# Side-chain replacements in an antibody against a PIN domain protein

The target, a PIN domain-containing protein from the TACK group of archaea: MALLENDTIFAYLNEYDPNHATAERIFQKLEKGDIQVEISSVSLIEMELIYRSEKMEDKLLKHLAAVAALPNVKYIALTPDVAVASVYLRQTLNLTFFDSHYAATALNLDRTIISFDKAYDKVPGLTRIKPDTI

The starting antibody Fv: VH: EVQLVQSGAEVKKPGESLKISCKGSGYDFARYWIGWVRQMPGKGLEWMGDIFPLLSFAYYSEKFKVQVTISADKSISTAYLQWSSLKASDTAMYYCARQLTRPKTFFAYWGQGTLVTVSS VL: DIVMTQTPLSLSVTPGQPASISCRSSQSLDYSMLPTELHWYLQKPGQSPQLLIYEVSKRFEGVPDRFSGSGSGTDFTLKISRVEAEDVGVYYCMQSRSLLTTFGQGTKVEIK

Predicted complex (target, then binder):
């Protein structure tokens, strides 16, 4: 069971994203139960921060409820070990703040992540699944 | 097929209580926003409030916040609009409506409406 | 609340002629990374409202291509290229940009 990165969730929510069609197919499969994924609780925090910074707070409640209610999803709470690992990855691999959290979370689970972001390819022990192959 | 079926027309007197219903079928009822919309005779559409049944989150237009209660029973796929004490000014058609998709929250699927008549 | 103002409030159209309805919001309905939250509904006589156009210009399933929407920011337009008898009813714009949804006053379209 792979960790679904927030970039795929945002591609689904934003139809102007060049990856929107790919994200729609993934979410259709998720709705049907053809796939199951994990989502980090940190993804929900990132979503809130992005909505605030982009002046989209008025949509946050409804969109956050929609993401939280997605079927066939296991939500993964942040643990202290993952928090420590995220700082290590960020400092040694120059990952962004949230990318380091998602990488650390996936490494502590099945070591696989669904993401459009090639930055995960440099993380030792982590396998990136390209969203268009799902 | 997504369907919203509302309870039948009501004739009431001022001061009586009322609870009207909206039953959803053809989708996972608990996991979609449903809203209530009022239309007074000869008037336009007024949004009253929305509910997310899974979490029982209801929020309201300021105009309606103290006048009605929006609730849901997800075990029977039904949303409710409720008055504790009806007024003649509550005479209207009431629609329930569901969002288009999870990320697209504007109303796409509508119930047939429930006519509420409040008169002495 | 975001105020939605429609013009005209009433429109009498000869069959086969175009019609145009304007909707103005009291603040921008645009987002930086989400679709613009302006939608159009038609309520035919004796019927429930039905979604026509969503997110400014997208036709809902089954809506004929004679209906089109345009605009951005605070100014939006619904056009019917050739009005038919079944197009009679009240047209509403609606914004969902805010958590507090609001409708325009409605534009009644009649055949003369």
């Amino acid at each position: 069971m792979a960790l679904l990165e927030n970039d795929t969730i945002f591609a689904y929510l934003n139809e102007y994203d060049p990856n929107h069609a790919t994200a729609e197919r993934i979410f259709q499969k998720l709705e049907k139960g053809d796939i199951q994924v994990e989502i980090s609780s940190v993804s929900l925090i990132e979503m809130e921060l992005i909505y605030r910074s982009e002046k989209m707070e008025d949509k946050l409640l409804k969109h956050l409820a929609a993401v939280a209610a997605l079927p066939n999803v296991k939500y993964i709470a942040l643990t202290p070990d993952v928090a420590v690992a995220s700082v290590y990855l960020r400092q040694t691999l120059n990952l962004t703040f949230f990318d380091s959290h998602y990488a650390a979370t996936a490494l502590n689970l099945d070591r696989t992540i669904i993401s459009f972001d090639k930055a995960y390819d440099k993380v030792p022990g982590l396998t990136r699944i390209k969203p268009d192959t799902i | 097929e997504v369907q919203l079926v509302q309870s039948g027309a009501e004739v009431k007197k001022p001061g009586e209580s009322l609870k009207i219903s909206c039953k959803g079928s053809g989708y996972d009822f608990a996991r979609y926003w449903i809203g209530w919309v009022r239309q007074m005779p000869g008037k336009g559409l007024e949004w009253m409030g929305d509910i997310f049944p899974l979490l029982s989150f209801a929020y309201y237009s300021e105009k309606f916040k103290v006048q009605v209660t929006i609730s849901a029973d997800k075990s029977i796929s039904t949303a409710y609009l409720q008055w504790s004490s009806l007024k003649a000014s509550d005479t209207a058609m009431y629609y329930c409506a569901r969002q288009l998709t999870r990320p697209k929250t504007f109303f796409a699927y509508w119930g047939q409406g429930t006519l509420v008549t409040v008169s002495s | 609340d975001i105020v939605m103002t429609q013009t005209p409030l009433s429109l009498s159209v000869t069959p086969g002629q175009p019609a145009s309805i304007s909707c103005r919001s009291s603040q921008s309905l645009d987002y930086s990374m989400l679709p613009t939250e302006l939608h159009w509904y038609l309520q035919k006589p004796g019927q429930s409202p039905q979604l026509l156009i969503y997110e400014v210009s997208k036709r809902f399933e089954g809506v004929p291509d004679r209906f089109s929407g345009s605009g951005s920011g605070t100014d939006f337009t619904l056009k019917i290229s050739r009005v038919e008898a079944e197009d009679v009813g009240v047209y509403y714009c609606m914004q969902s940009r805010s958590l507090l949804t609001t409708f325009g006053q409605g534009t009644k379209v009649e055949i003369k």

The site centres on the target's largely helical stretch from Glu54 to Pro71. It offers charges at Asp58, Lys59 and Lys62, and nonpolar surface at Leu61, Ala65, Ala66 and Ala69. Target residues Tyr12 to Tyr16 and Glu31 complete it.

Antibody residues are marked VH or VL and numbered sequentially along each chain; unmarked residues are the target's. Each design is compared with the incumbent, the best so far. All structures and binding effects are computed estimates, not measurements.

## Design 1: VL Met33→Tyr

Does VL Met33→Tyr make the antibody stickier to the target?

Prediction: No, about equally sticky.

The methionine lies against target Ile50, Glu54 and Met56, and its backbone hydrogen-bonds to Asn14. The stiffer tyrosine keeps only the backbone bond and the Glu54 contact, while VH Tyr59 loses its hold on Leu61 and Lys62. The lost contacts seem dispensable here, but nothing is gained, so methionine stays.

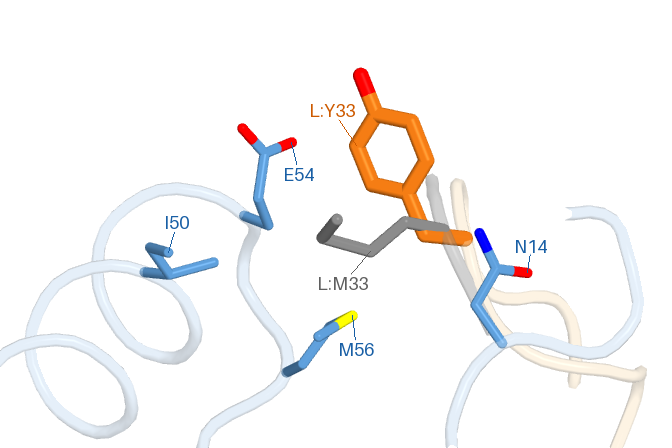
VL Met33→Tyr with Asn14, Ile50, Glu54 and Met56, showing the old side chain in gray, the new in orange and target residues in blue. Dashes in these pictures mark polar contacts in a single prediction; the text follows the consensus of the predictions, so the two can differ.

## Design 2: VL Pro35→Ile

Is VL Pro35→Ile worth pursuing?

Prediction: Not for binding, which is essentially unchanged.

Proline and isoleucine both rest against target Glu15, although VH Phe57 loses contact with Leu61 in the variant. Neither nonpolar side chain complements the glutamate's charge, which may explain the tie. Proline remains.

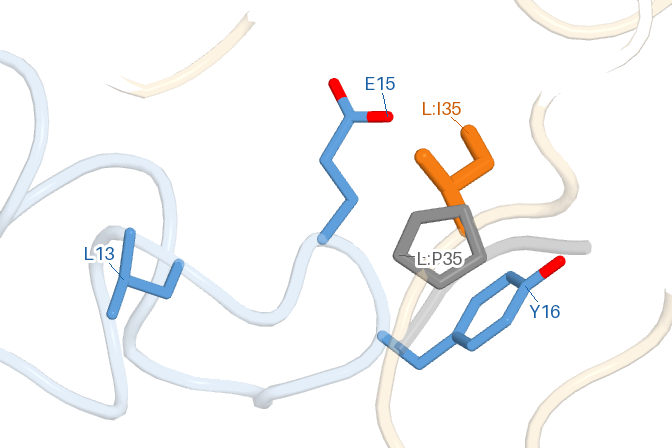
VL Pro35→Ile beside target Leu13, Glu15 and Tyr16.

## Design 3: VL Leu34→Val

What's the verdict on VL Leu34→Val?

Prediction: Neutral, with binding much as before.

Leucine reaches target Leu13, Met56, Lys59 and His63, whereas the shorter valine reaches only Met56. The hydrogen bond from VH Thr105 to Lys59 also disappears. The contacts do not explain why this costs so little. The incumbent keeps leucine.

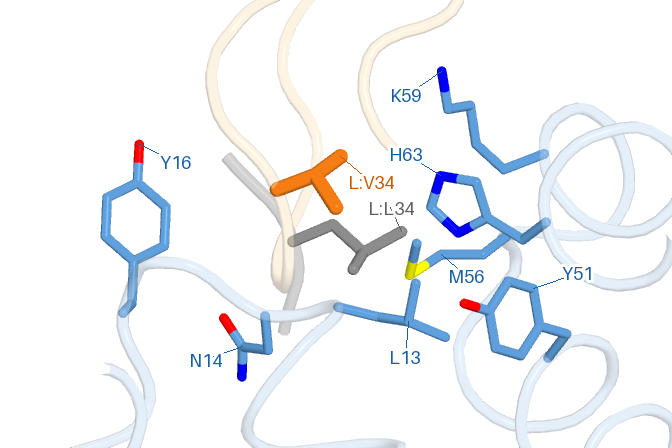
VL Leu34→Val among target residues including Leu13, Met56, Lys59 and His63.

## Design 4: VH Thr105→Val

Does VH Thr105→Val make a stickier binder?

Prediction: No, it holds about as well.

Valine has nearly threonine's shape, with a methyl in place of the hydroxyl. It stays against target Lys62 but gives up the hydrogen bond to Lys59, suggesting that this bond adds little. The starting design stands.

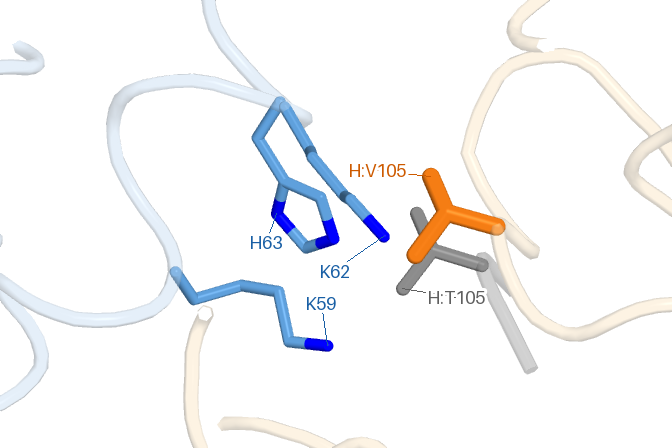
VH Thr105→Val with target Lys59, Lys62 and His63.

## Design 5: VH Tyr32→Asn + VL Ser96→Tyr

Is VH Tyr32→Asn + VL Ser96→Tyr worth taking further?

Prediction: Not for binding, which stays about level.

VH Tyr32 only grazes target Glu31, and asparagine finds no lasting contact. VL Tyr96 leans on Lys62, replacing the serine's backbone hydrogen bond to Lys59. Nearby, VH Gln99 gains a hydrogen bond to Lys62, while VH Pro103 and VH Thr105 lose theirs to His63 and Lys59, respectively. Gains and losses may cancel, and neither replacement is kept.

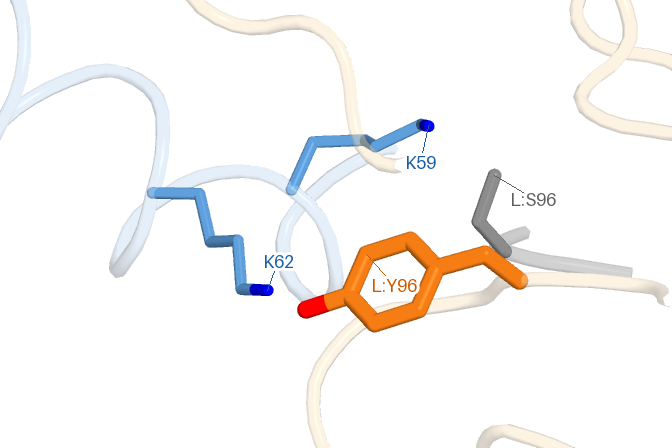
VL Ser96→Tyr beside target Lys59 and Lys62.

## Design 6: VH Arg102→Asp + VL Pro35→Phe

What's the verdict on VH Arg102→Asp + VL Pro35→Phe?

Prediction: Unfavourable, with weaker binding.

In the incumbent, VH Arg102 forms a salt bridge with target Glu31 and lies along Ala66 and Leu70, while VL Pro35 touches Glu15. The variant cannot be placed reliably on the target, so its contacts are unknown. Aspartate might repel Glu31, or phenylalanine might crowd the Glu15 loop. Both are dropped.

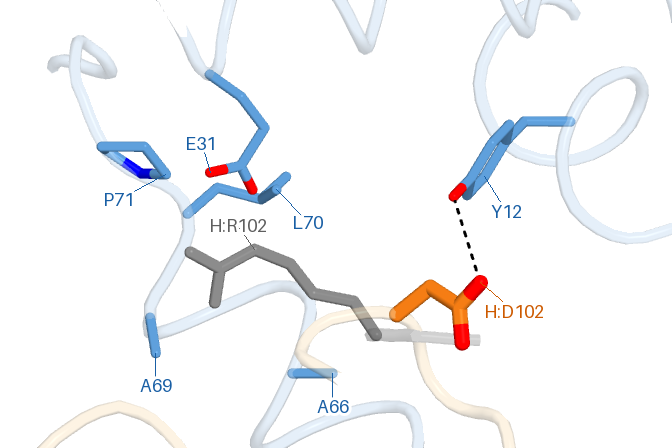
VH Arg102→Asp with target residues including Glu31, Ala66 and Leu70.

## Design 7: VH Phe52→Leu

Does VH Phe52→Leu make the antibody stickier?

Prediction: Yes, stickier.

Phenylalanine spans target Ala65 and Ala69; leucine touches only Ala65. Meanwhile VH Arg31 gains contact with Pro71, and VH Trp33 leaves Leu61. Alanines make a shallow surface, so a smaller side chain may let the neighbouring loops settle better, though the contacts alone do not establish this. The variant becomes the incumbent.

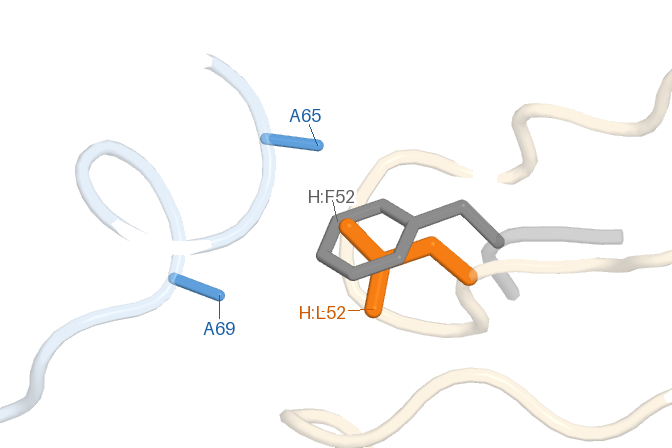
VH Phe52→Leu facing target Ala65 and Ala69.

## Design 8: VL Arg97→Lys + VL Leu99→Phe

Is VL Arg97→Lys + VL Leu99→Phe worth pursuing?

Prediction: Not for binding; it is about the same.

Arginine makes a salt bridge with target Asp58 and a hydrogen bond to the Lys55 backbone. Lysine keeps the charge but merely brushes Asp58 and Lys59. Phenylalanine covers Leu61 and Lys62, as leucine does. Either the arginine's bonds matter little or something compensates, perhaps the backbone hydrogen bond gained from VL Ser96 to Lys59. The incumbent stands.

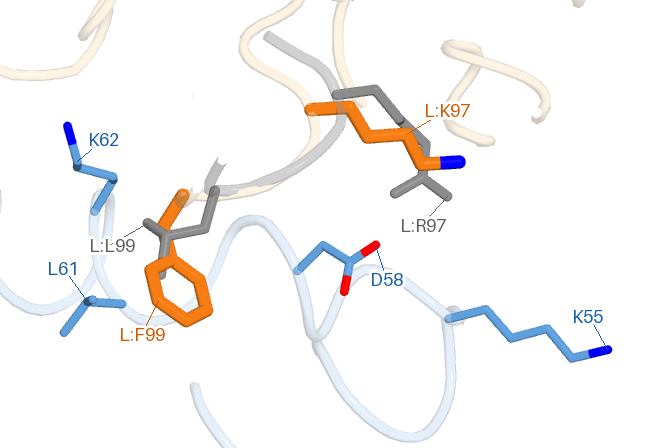
VL Arg97→Lys + VL Leu99→Phe with target Lys55, Asp58, Leu61 and Lys62.

## Design 9: VL Ser32→Thr

How should we judge VL Ser32→Thr?

Prediction: Neutral. Binding is effectively unchanged.

Serine hydrogen-bonds to target Glu54, which threonine hardly reaches despite retaining a hydroxyl. Water competes for surface hydrogen bonds, so this one may be worth little. Serine stays.

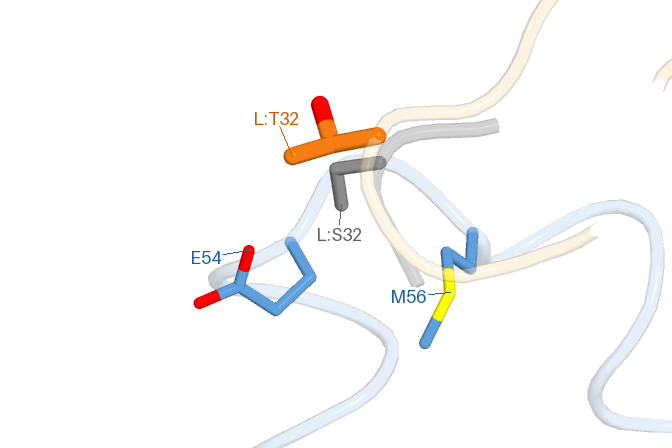
VL Ser32→Thr near target Glu54 and Met56.

## Design 10: VH Thr105→Val + VL Leu99→Ile

Does VH Thr105→Val + VL Leu99→Ile tighten the grip?

Prediction: No, the antibody is about equally sticky.

Valine again loses the hydrogen bond to target Lys59, but now nestles against Lys59, Lys62 and His63, with its backbone bonding to Lys62. Isoleucine retains Leu61 and Lys62 and adds a backbone-to-backbone hydrogen bond with Asp58. Losses elsewhere, including the hydrogen bond from VH Tyr59 to Lys62, may offset these additions. Neither replacement carries forward.

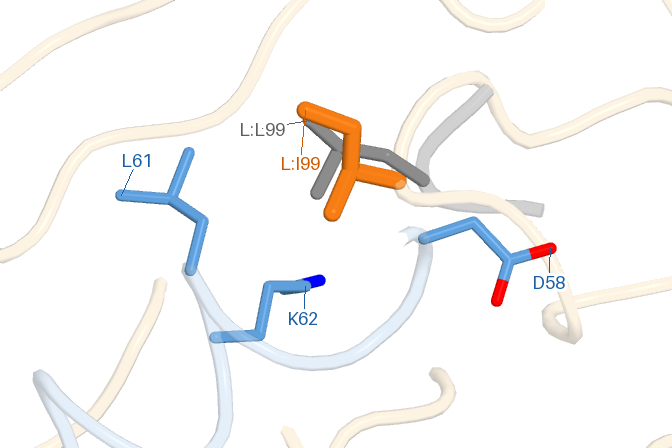
VL Leu99→Ile with target Asp58, Leu61 and Lys62.

## Design 11: VL Glu55→His

Is VL Glu55→His worth following up?

Prediction: Not for binding, which hardly differs.

The antibody's glutamate sits close to target Glu15, negative beside negative. Histidine removes that pairing and hydrogen-bonds to Glu15, while VH Arg102 loses contact with Ala66. The local chemistry looks better, but VH Lys104 and VL Lys58 may already soften the repulsion. Glutamate is retained.

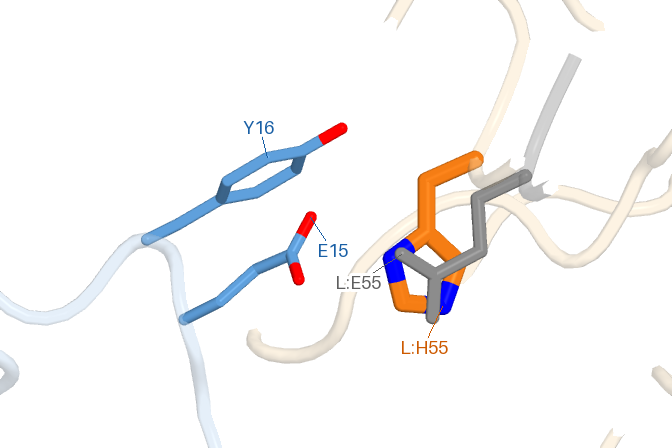
VL Glu55→His beside target Glu15 and Tyr16.

## Design 12: VH Thr105→Asp

What's the verdict on VH Thr105→Asp?

Prediction: Favourable, as binding improves.

Where threonine offers target Lys59 a neutral hydrogen bond, aspartate forms salt bridges with Lys59 and Lys62. VL Glu37 also settles against Lys59, although VH Arg102 loses its Leu70 contact and its bond to the Ala69 backbone. Since threonine and valine fare alike here, the negative charge is the likely source of the gain. This is the new incumbent.

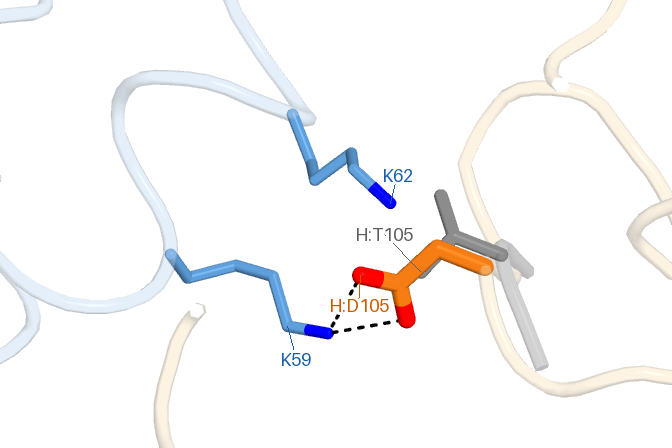
VH Thr105→Asp with target Lys59 and Lys62.

## Design 13: VH Trp33→Phe + VL Ser96→Thr

Does VH Trp33→Phe + VL Ser96→Thr make the antibody stickier?

Prediction: Yes, it holds more tightly.

Phenylalanine covers target Lys62 and Ala65 as tryptophan does, with less bulk. Threonine only skims Lys59, without the serine's backbone hydrogen bond. VH Tyr59 leaves Leu61, and VL Met33 leaves Met56. These contacts do not explain the improvement, and neither replacement can be credited alone. Both join the incumbent.

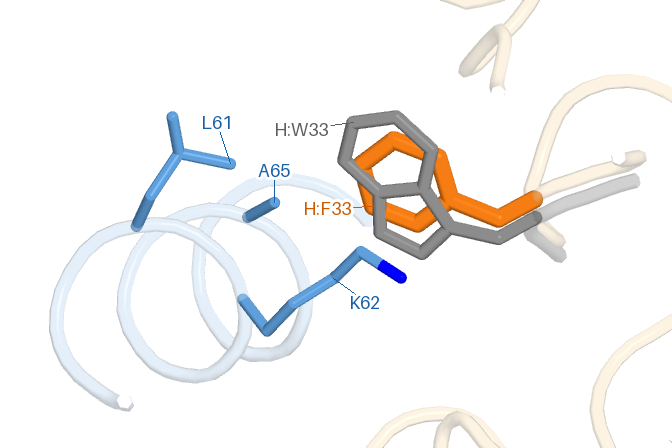
VH Trp33→Phe near target Leu61, Lys62 and Ala65.

## Design 14: VH Phe33→Trp + VH Arg102→Ile

Is VH Phe33→Trp + VH Arg102→Ile worth pursuing?

Prediction: No, it binds far worse.

The restored tryptophan still meets target Lys62 and Ala65. Isoleucine keeps the arginine's contact with Ala66 but loses Ala69 and the salt bridge to Glu31. That bridge is a plausible cause, consistent with design 6, though the larger ring may share the blame. The incumbent is unchanged.

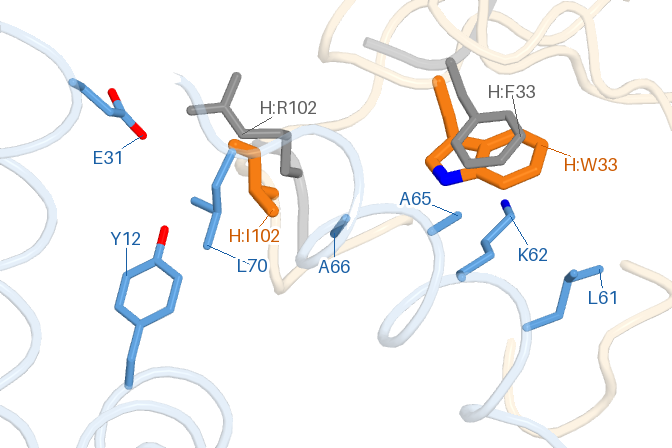
VH Phe33→Trp + VH Arg102→Ile with target residues including Glu31, Lys62, Ala65 and Ala66.

## Design 15: VL Arg97→Asp

What's the verdict on VL Arg97→Asp?

Prediction: Unfavourable. Binding weakens.

The salt bridge to target Asp58 disappears, leaving aspartate in faint contact with Asp58 and Lys59. Other contacts shift, with VH Phe33 losing Lys62. Lysine also forfeits the bridge in design 8 without a net penalty, so placing a negative charge near Asp58 may be the greater problem. Arginine stays.

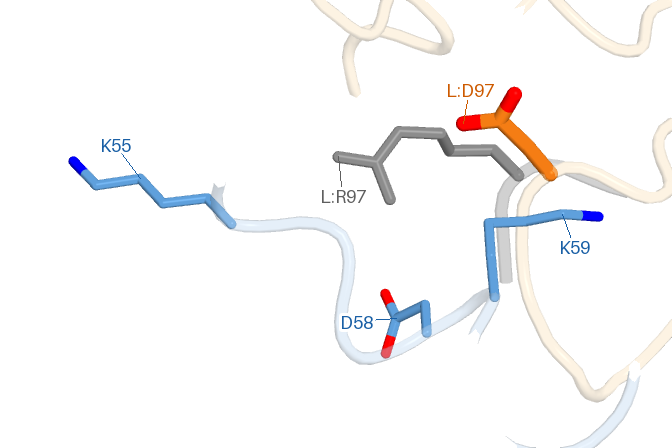
VL Arg97→Asp beside target Lys55, Asp58 and Lys59.

## Design 16: VH Arg31→Asp

Does VH Arg31→Asp make a stickier binder?

Prediction: No, a far less sticky one.

Arginine hydrogen-bonds to the backbone of target Ala69 and Leu70 and rests against Ala69 and Pro71. Aspartate merely keeps touching Ala69. The helix ends here, and its free carbonyl oxygens probably suit a long, positive hydrogen-bond donor much better than a short, negative acceptor. The replacement is rejected.

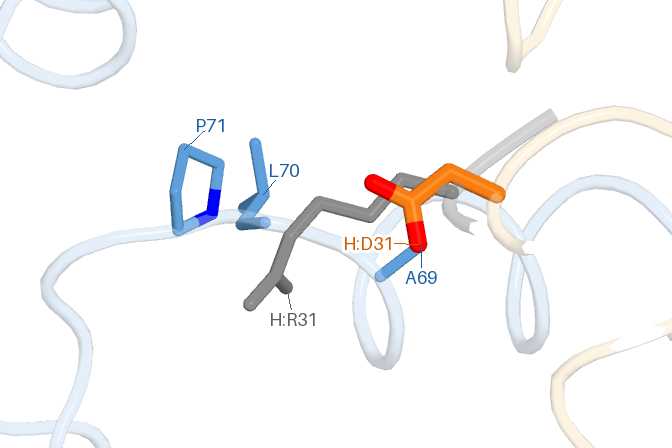
VH Arg31→Asp with target Ala69, Leu70 and Pro71.

## The best design and what the target wants

The best overall is design 13, carrying VH Trp33→Phe + VH Phe52→Leu + VH Thr105→Asp + VL Ser96→Thr. It is predicted to bind far better than the start, and its interface is modelled with confidence.

Its sequence: VH: EVQLVQSGAEVKKPGESLKISCKGSGYDFARYFIGWVRQMPGKGLEWMGDILPLLSFAYYSEKFKVQVTISADKSISTAYLQWSSLKASDTAMYYCARQLTRPKDFFAYWGQGTLVTVSS VL: DIVMTQTPLSLSVTPGQPASISCRSSQSLDYSMLPTELHWYLQKPGQSPQLLIYEVSKRFEGVPDRFSGSGSGTDFTLKISRVEAEDVGVYYCMQTRSLLTTFGQGTKVEIK

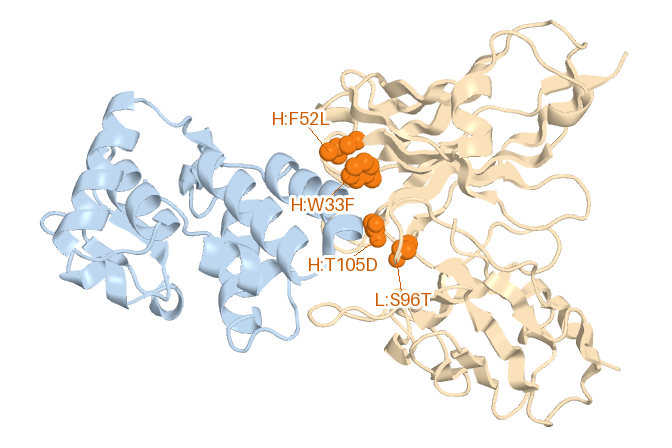
The whole final complex, with the target pale blue, the antibody pale orange and side chains that differ from the start as orange spheres.

The predictions favour matching the site's charges locally. Target Lys59 and Lys62 take acidic partners, with VH Asp105 joining VH Asp50 and VL Glu37. Arginine suits VH 31 at the helix end, VL 97 opposite Asp58 and probably VH 102 opposite Glu31, although that position is never changed alone. VH Lys104 and VL Lys58 pair with Glu15, but their contribution is untested.

Over target Ala65, the predictions favour moderate nonpolar bulk: leucine at VH 52 and, in company with VL Thr96, phenylalanine at VH 33. VL 32, 33, 34 and 55 each tolerate the replacement tried, so an added or lost contact is by itself a poor guide.

For predicted binding, avoid aspartate at VH 31 and VL 97, and be wary of giving up the positive charge at VH 102.